# Reading an antibody interface on HPQ03_16430

A valine on a strand of the putative regulatory protein HPQ03_16430 offers a hydrophobic contact amid charged and polar neighbours. The starting antibody Fv covers it with CDR-H3.

Target: MEQNLLSIGFGSTVVADRVVAIVSPNSAPMKRLKDEAKKDKRLIDATHGRRTRAIIIMDSNHIVLSAIQAETVSQRYSTL

Starting Fv: VH: QVQLQESGPGLVKPSQTLSLTCSFSGFPFTSPGMAVGWIRQPSGKGLEWLAYISYNDKKYYNPSLKSRLTISKDTSKNQVSLKITSVTAADTAVYFCARIWARYGSYWGQGTLVTVSS VL: DIQMTQSTSSLSASVGDRVTITCRASQRIFYQVAWYQQKPGKAVKLLIYYSFILQSGVPSRFSGSGSGTDYTLTISSLQQEDFATYFCQQSSSFPWTFGQGTKLEIK

The predicted pose of the binder on its target:
Amino acid sequence: MEQNLLSIGFGSTVVADRVVAIVSPNSAPMKRLKDEAKKDKRLIDATHGRRTRAIIIMDSNHIVLSAIQAETVSQRYSTL
Amino acid sequence: QVQLQESGPGLVKPSQTLSLTCSFSGFPFTSPGMAVGWIRQPSGKGLEWLAYISYNDKKYYNPSLKSRLTISKDTSKNQVSLKITSVTAADTAVYFCARIWARYGSYWGQGTLVTVSS
Amino acid sequence: DIQMTQSTSSLSASVGDRVTITCRASQRIFYQVAWYQQKPGKAVKLLIYYSFILQSGVPSRFSGSGSGTDYTLTISSLQQEDFATYFCQQSSSFPWTFGQGTKLEIK
Repeated sequence: MEQNLLSIGFGSTVVADRVVAIVSPNSAPMKRLKDEAKKDKRLIDATHGRRTRAIIIMDSNHIVLSAIQAETVSQRYSTL
Repeated sequence: QVQLQESGPGLVKPSQTLSLTCSFSGFPFTSPGMAVGWIRQPSGKGLEWLAYISYNDKKYYNPSLKSRLTISKDTSKNQVSLKITSVTAADTAVYFCARIWARYGSYWGQGTLVTVSS
Repeated sequence: DIQMTQSTSSLSASVGDRVTITCRASQRIFYQVAWYQQKPGKAVKLLIYYSFILQSGVPSRFSGSGSGTDYTLTISSLQQEDFATYFCQQSSSFPWTFGQGTKLEIK
């Protein structure tokens, strides 16, 4: 498989082989991570205005926000 | 379970080529983000990444040794090989191979000692 | 290359102690740090990646922190099996480089 795309909702995808972690947004360390990424312009908001339910950490050190629950995104990743 | 094992010559004379083989099992070397690479640890010194090769045959070399290194894979044998040309005593080290995921050595072999001596 | 410095080469501690090992990068690396454990005659073990994410199968007494140039590994209650050498690694740019190591010894 040369390149697999991971669906993160609303037609958005990320390149699966560049994913470092898929985590829940609900902890203080994750809030700090989001805030720092936004300040550094490394934050990619793919929620389309919905509540963030997953944080996807990319090996480029971009932080991608998804409105799809972290468990669901992880299940999609594991089936690729 | 993921396993990696290094094999090498033990002793190599200066100016010769050092050949190392990493044999691995327990993971498909076709999965996105997978790579296998080599790290060395000279006696009394720290760890140093040498090279790695990705599942899609991209190769990455430490610039400090780049002209002397060749990495390759044999997917049918689940092996990755490293050659280091023109060795000197400075190349005496324990050599490890490791499975790489997301820029991190997720599983390592136990290492093999290579001594460069006349 | 990015240099990683572990200022303490050796640290003595007792079972049950809280231990902190530090690592400093020569430039900002934005969480891209791993921590490894090395014991003689055994495969090196990845403990922590992305500064704070625990590798699968690693006990929860291990934790990591840091976000800019200063990173730490913490063992909250030291166990007998934790006596080993610990290395940090940056993963921001290849060649990925290691700190010099911190040997954790029994007191």

All structures and binding effects here are computed predictions, not measurements. HC and LC mark the antibody's heavy and light chains, each numbered sequentially, and unprefixed residues belong to the target. Each variant is compared with the parent sequence, the best design so far, and its mutations carry forward only where stated.

## Contacts around Asp17, Val20 and Glu36

HC Arg103 sits near the like-charged Arg18, while LC Tyr31 packs against Leu33 and Glu36 and hydrogen-bonds to the latter. What do HC Arg103Pro and LC Tyr31Met do?

Result: The pair is predicted to weaken binding greatly, and no reliable pose emerges. Methionine cannot replace the hydroxyl's bond, and proline may distort CDR-H3.

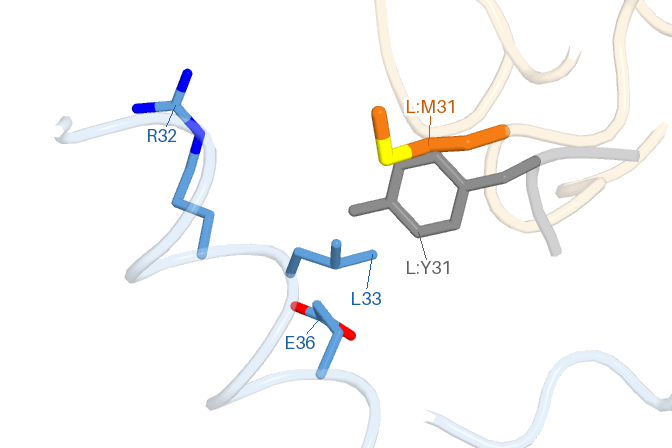
LC Tyr31Met, old side chain gray and new orange, with target Arg32, Leu33 and Glu36 in blue. Here and below, any dashes link polar atoms that lie close in one sampled model; the text goes by what most predictions agree on, which may be fewer bonds.

HC Tyr55 hydrogen-bonds to Asp17, HC Trp101 covers Val20, and HC Ser31 has no steady partner. How do HC Ser31Thr, HC Tyr55Ser and HC Trp101His fare?

Result: Predicted binding weakens sharply, leaving the placement uncertain. One possible cause is that serine is too short to reach Asp17.

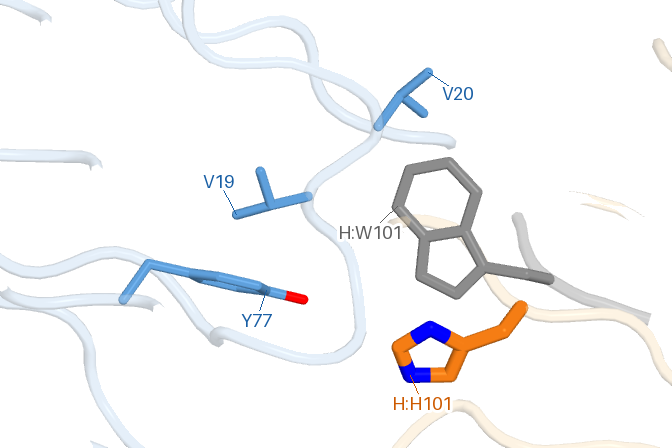
HC Trp101His laid onto the parent pose, with Val19, Val20 and Tyr77.

Neither HC Asn56 nor HC Lys58 consistently touches the target. What follows from HC Asn56Lys and HC Lys58Glu?

Result: This variant is predicted to strengthen binding and becomes the parent sequence. HC Lys56 meets Met1 and forms a salt bridge with Asp17. That charge pairing is the likely reason, though HC Glu58, still without a partner, may contribute indirectly.

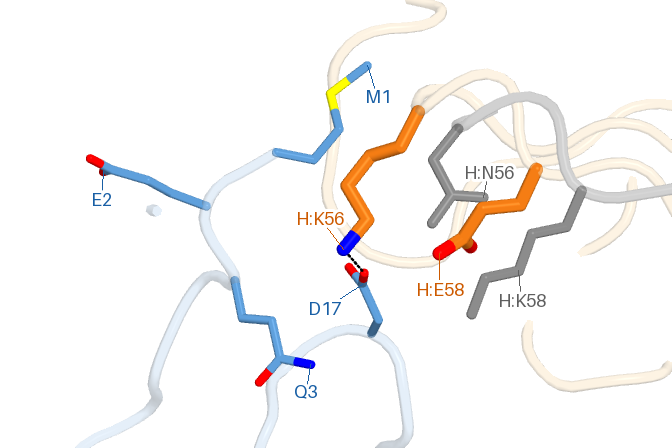
HC Asn56Lys and HC Lys58Glu with Met1, Glu2 and Asp17.

HC Ala102 rests on Val20, and HC Val36 makes no steady contact. What is the effect of HC Val36Leu with HC Ala102Leu?

Result: Binding is predicted to weaken greatly. HC Leu102 reaches Val19, Val20 and Tyr77, but backbone hydrogen bonds from HC Gly33 to Asp17 and LC Phe30 to Asn61 disappear. Either larger side chain may shift the fit.

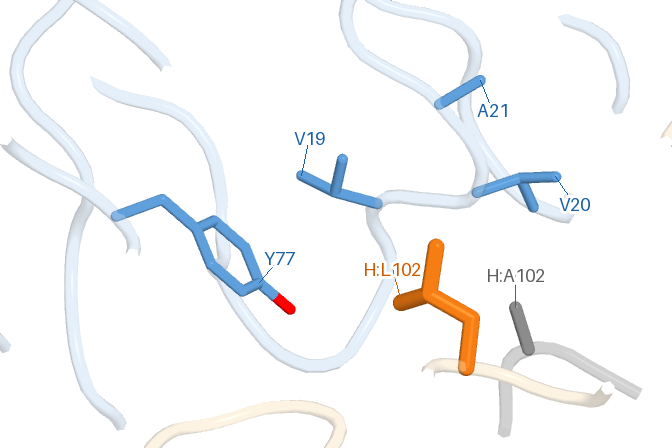
HC Ala102Leu with Val19, Val20 and Tyr77.

## The Asp59–Asn61 loop and its neighbours

HC Trp101 now only grazes Val19, Val20 and Tyr77. LC Gln32 bonds to the Asp59 backbone and touches Asn61, while LC Ser92 lacks a partner. What happens with HC Trp101His, LC Gln32Arg and LC Ser92Asn?

Result: Together they are predicted to strengthen binding, and all three carry forward. HC His101 packs against Tyr77. LC Arg32 keeps the Asp59 bond, reaches Val20 and joins LC Asn92 in hydrogen-bonding to Asn61. These contacts plausibly outweigh the Asn61 bonds lost by LC Phe30 and LC Tyr50.

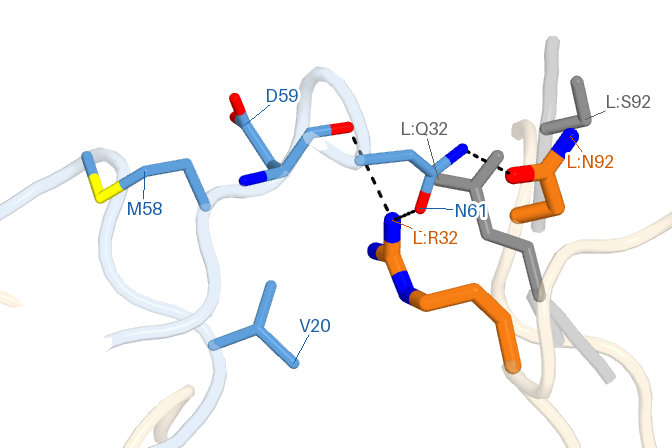
LC Gln32Arg and LC Ser92Asn with Val20, Asp59 and Asn61.

HC Tyr104 hydrogen-bonds to Ser78, LC Arg32 engages Val20, Asp59 and Asn61, and framework LC Tyr49 brushes Ala21. How do HC Tyr104Phe, LC Arg32Asp and LC Tyr49Phe perform?

Result: Modelled binding is far weaker, with no dependable pose. Aspartate may be repelled by Asp59, and phenylalanine lacks the hydroxyl to bond with Ser78.

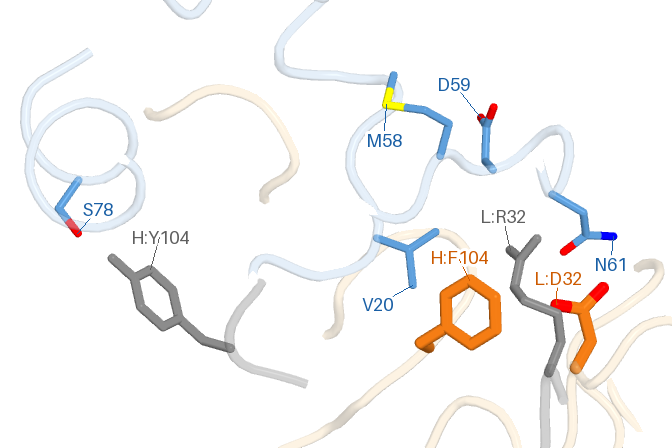
LC Arg32Asp and HC Tyr104Phe with Asp59, Asn61 and Ser78.

HC His101 contacts Tyr77, LC Tyr31 holds Leu33 and Glu36, and LC Tyr50 lies against Leu33 and Ile57. What about HC His101Pro, LC Tyr31Lys and LC Tyr50Trp?

Result: The trio is predicted to weaken binding severely. No trustworthy pose is available to explain it, although lysine may pack poorly where a ring sat.

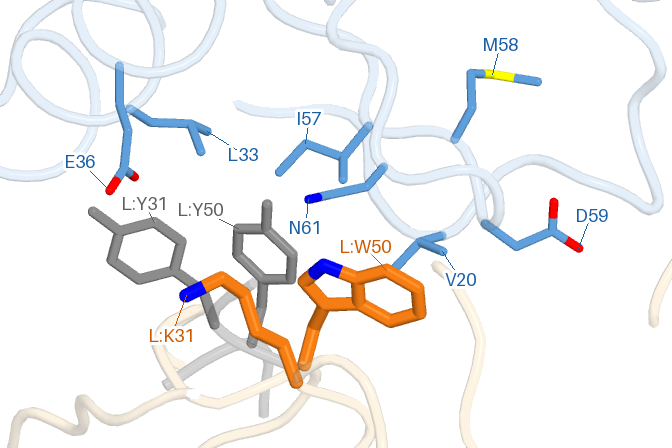
LC Tyr50Trp and LC Tyr31Lys with Leu33, Glu36 and Ile57.

HC Ala102 lightly touches Val19, Val20 and Ala21. What does HC Ala102Val do alongside LC Tyr50Trp at the Leu33 and Ile57 contact?

Result: A large loss of binding is predicted. HC Val102 meets Arg18, Val20 and Asp59, and LC Trp50 adds Val20, but hydrogen bonds to Asp17 and Ser78 are lost elsewhere. The extra bulk may displace the heavy-chain loops.

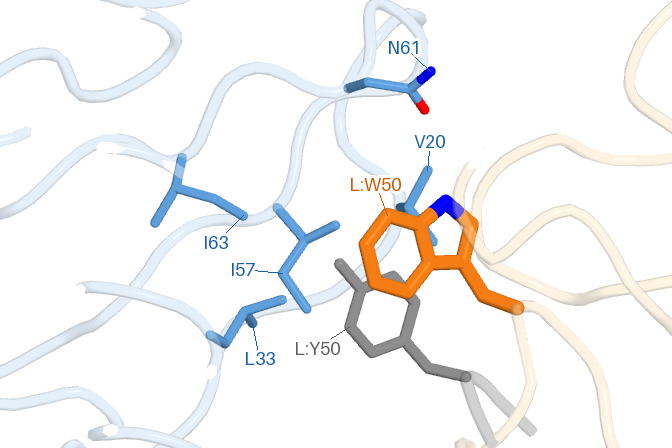
LC Tyr50Trp with Val20, Leu33 and Ile57.

LC Phe30 leans on Arg42 and Asn61, and LC Tyr50 on Leu33 and Ile57. What comes of LC Phe30Ser and LC Tyr50Leu?

Result: They are predicted to weaken binding greatly, and the complex cannot be placed reliably. Removing both rings probably sacrifices broad packing surfaces.

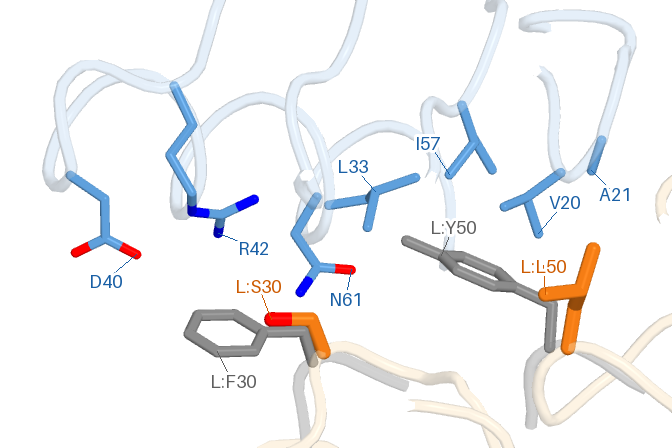
LC Phe30Ser and LC Tyr50Leu laid onto the parent pose, with Leu33, Arg42, Ile57 and Asn61.

## The Val20–Tyr77 patch and the light-chain edge

HC Ala102 still only skims Val19, Val20 and Ala21, and HC Ser106 has no stable contact. How do HC Ala102Met and HC Ser106Gly fare?

Result: Predicted binding strengthens, and both enter the parent sequence. HC Met102 packs against Val19, Val20 and Tyr77. New hydrogen bonds link the HC Pro32 backbone to Tyr77 and HC Arg103 to the Asp17 backbone, though the Ser78 bond goes. Leucine reached the same three residues, so the difference may lie in methionine's unbranched flexibility, glycine's effect on the loop, or the accompanying mutation in that earlier variant.

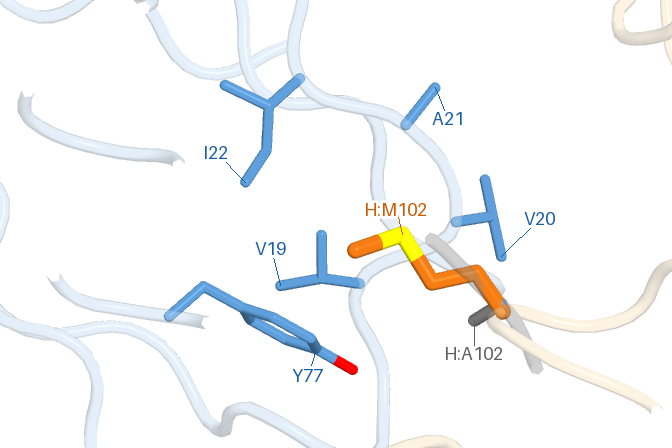
HC Ala102Met with Val19, Val20 and Tyr77.

HC His101 now hardly reaches Tyr77, while LC Tyr31 retains Leu33 and Glu36. What do HC His101Tyr and LC Tyr31His change?

Result: This variant is predicted to weaken binding substantially. HC Tyr101 packs against Tyr77, and LC His31 keeps Leu33 and the Glu36 hydrogen bond but loses the Glu36 packing. HC Arg103 and LC Arg32 both leave Val20, suggesting a disturbed central fit.

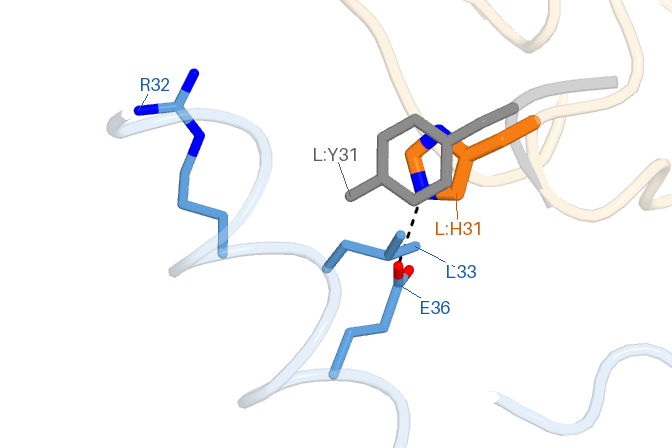
LC Tyr31His with target Arg32, Leu33 and Glu36.

HC Met102 covers Val19, Val20 and Tyr77; LC Phe30 touches Arg42 and Asn61; LC Arg32 spans Val20, Asp59 and Asn61. What follows from HC Met102Ala, LC Phe30Tyr and LC Arg32Gln?

Result: Much weaker binding is expected. Alanine keeps only Val20, tyrosine keeps only Asn61, and glutamine loses Val20 and the Asn61 hydrogen bond. Thinner contact across both chains is the likely cause.

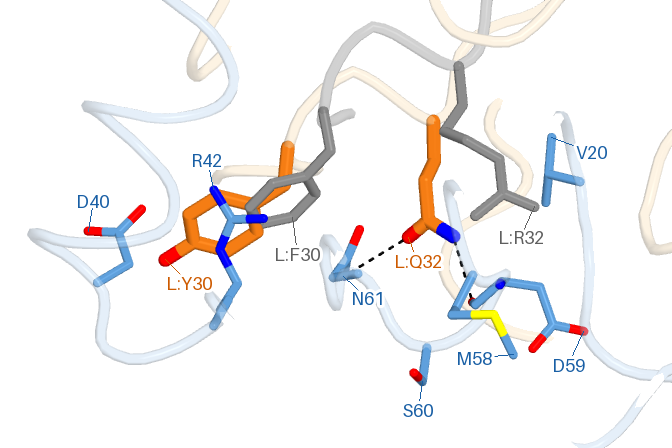
LC Arg32Gln and LC Phe30Tyr with Val20, Arg42, Asp59 and Asn61.

LC Arg28 forms a salt bridge with Asp40 close to the like-charged Arg42, and LC Phe52 rests on Pro29 and Met30. How do LC Arg28Leu and LC Phe52Thr perform?

Result: Binding is predicted to weaken sharply, with no settled pose. Losing the charge pair and the ring probably costs more than any relief of repulsion returns.

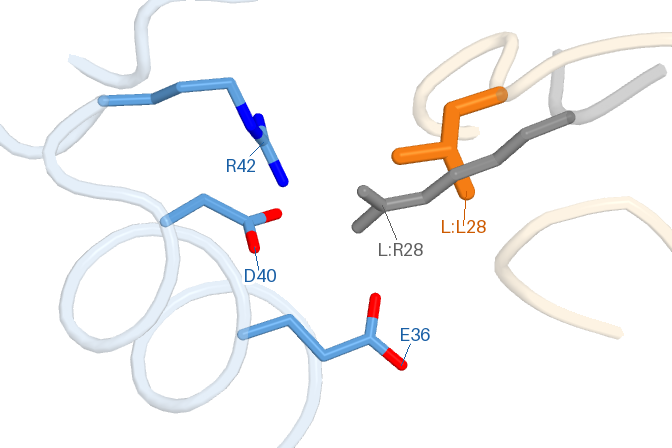
LC Arg28Leu laid onto the parent pose, with Glu36, Asp40 and Arg42.

With HC Met102 on Val19, Val20 and Tyr77, and LC Phe30 on Arg42 and Asn61, what do HC Met102Leu and LC Phe30Leu do?

Result: The two leucines are predicted to weaken binding greatly. HC Leu102 meets Arg18, Val20 and Asp59, while LC Leu30 makes only a backbone bond to Asn61. Shape seems to matter beyond hydrophobicity, though neither mutation is tested alone.

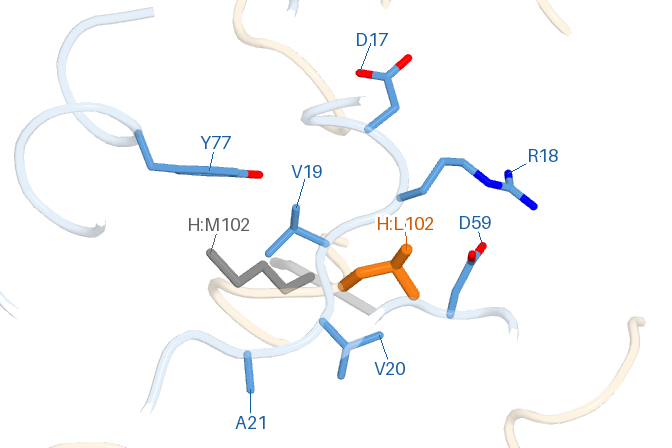
HC Met102Leu with Arg18, Val20, Asp59 and Tyr77.

## The heavy-chain loops around Asp17

HC Lys56 pairs with Asp17, HC Met102 occupies the Val20 patch, and LC Asn92 bonds to Asn61. What happens with HC Lys56Val, HC Met102Phe and LC Asn92Tyr?

Result: Predicted binding falls steeply. Valine touches only Met1, phenylalanine grazes Val19 and Val20, and tyrosine scarcely meets Asn61. Two polar links vanish, and the rings apparently fit too poorly to compensate.

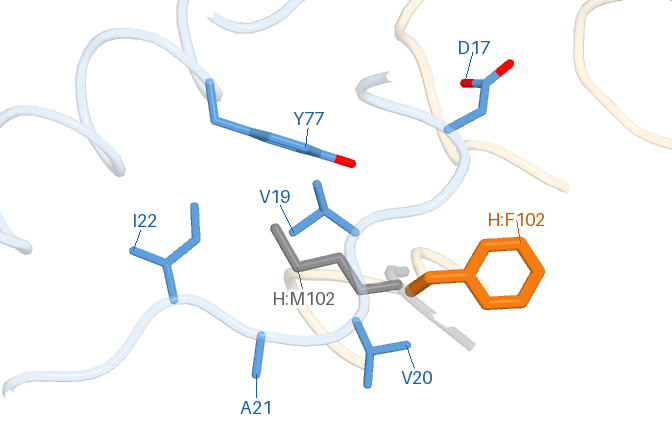
HC Met102Phe with Val19, Val20 and Tyr77.

The HC Gly33 backbone bonds to Asp17, HC Met102 covers the Val20 patch, and LC Arg32 engages Val20, Asp59 and Asn61. What about HC Gly33Lys, HC Met102Asp and LC Arg32Asn?

Result: These are predicted to weaken binding severely. Lysine packs against Asp17 and bonds to the Val19 backbone, but aspartate merely brushes Val20 and asparagine keeps only Asn61. A carboxylate probably suits the hydrophobic patch poorly.

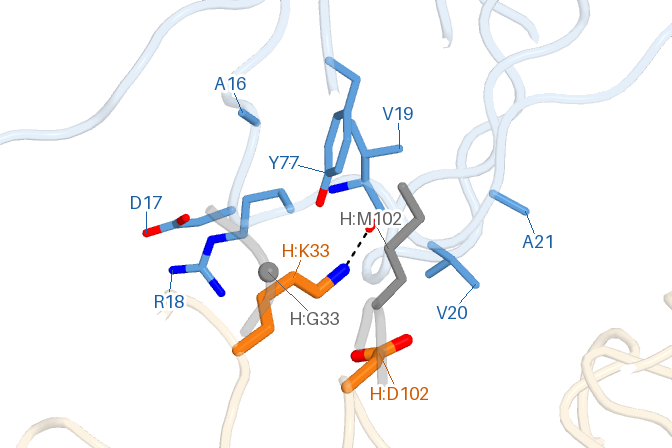
HC Gly33Lys and HC Met102Asp with Asp17, Val19 and Val20.

HC Pro32 contacts Asn4, Ala16 and Leu80 and bonds to Tyr77 through its backbone. LC Phe30 meets Arg42 and Asn61. How do HC Pro32Thr and LC Phe30Gly fare?

Result: Computed binding is far weaker. Threonine hydrogen-bonds to Asn4 and Leu80, but glycine hardly reaches Asn61, and two Asp17 bonds and the Asp40 salt bridge disappear. Both mutations may loosen their loops.

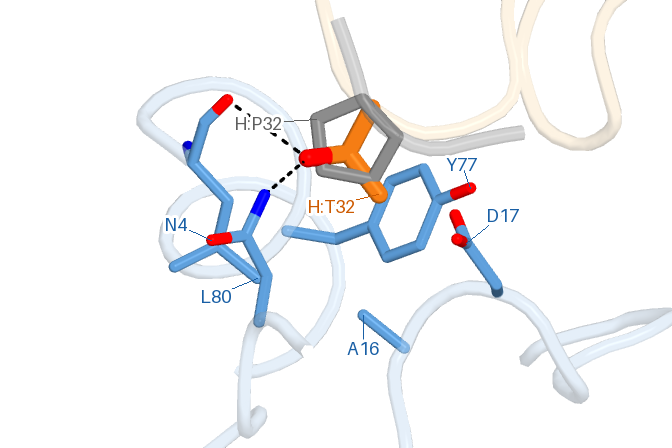
HC Pro32Thr with Asn4, Ala16, Tyr77 and Leu80.

## The whole interface

The best design carries HC Asn56Lys, Lys58Glu, Trp101His, Ala102Met and Ser106Gly on the heavy chain, plus LC Gln32Arg and LC Ser92Asn. It is predicted to bind far more strongly than the starting Fv, in a confidently modelled pose.

Final Fv: VH: QVQLQESGPGLVKPSQTLSLTCSFSGFPFTSPGMAVGWIRQPSGKGLEWLAYISYKDEKYYNPSLKSRLTISKDTSKNQVSLKITSVTAADTAVYFCARIHMRYGGYWGQGTLVTVSS VL: DIQMTQSTSSLSASVGDRVTITCRASQRIFYRVAWYQQKPGKAVKLLIYYSFILQSGVPSRFSGSGSGTDYTLTISSLQQEDFATYFCQQSNSFPWTFGQGTKLEIK

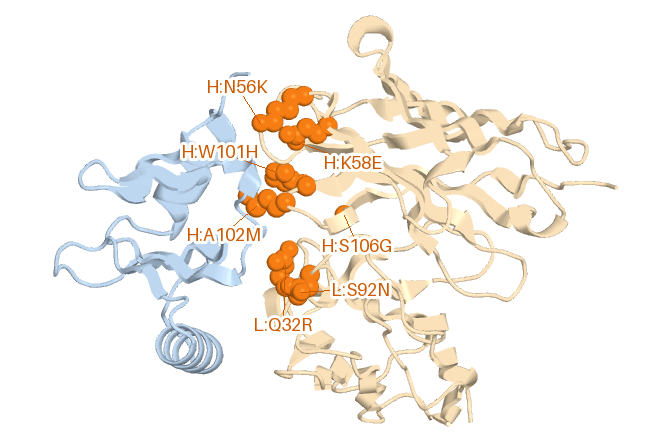
The final complex, target pale blue and binder pale orange, with mutated side chains as orange spheres.

The predictions favor a flexible, unbranched hydrophobic side chain, HC Met102, on Val19, Val20 and Tyr77, flanked by two polar anchors. Asp17 takes a positive charge from HC Lys56 and hydrogen bonds from HC Tyr55 and the HC Gly33 backbone, with HC Pro32 packing nearby. The Asp59–Asn61 loop takes donors, the long LC Arg32 and the compact LC Asn92. Aromatic rings at LC 30, 31, 50 and 52 cover the adjoining surface, and LC Arg28 pairs with Asp40.

Because the mutations come in groups, individual preferences remain inferences. The predictions argue against branched, aromatic or acidic residues at HC 102, shorter side chains at LC 32, tryptophan at LC 50, and shrinking the light-chain rings. They also disfavor extra packing that comes at the expense of hydrogen bonds to Asp17.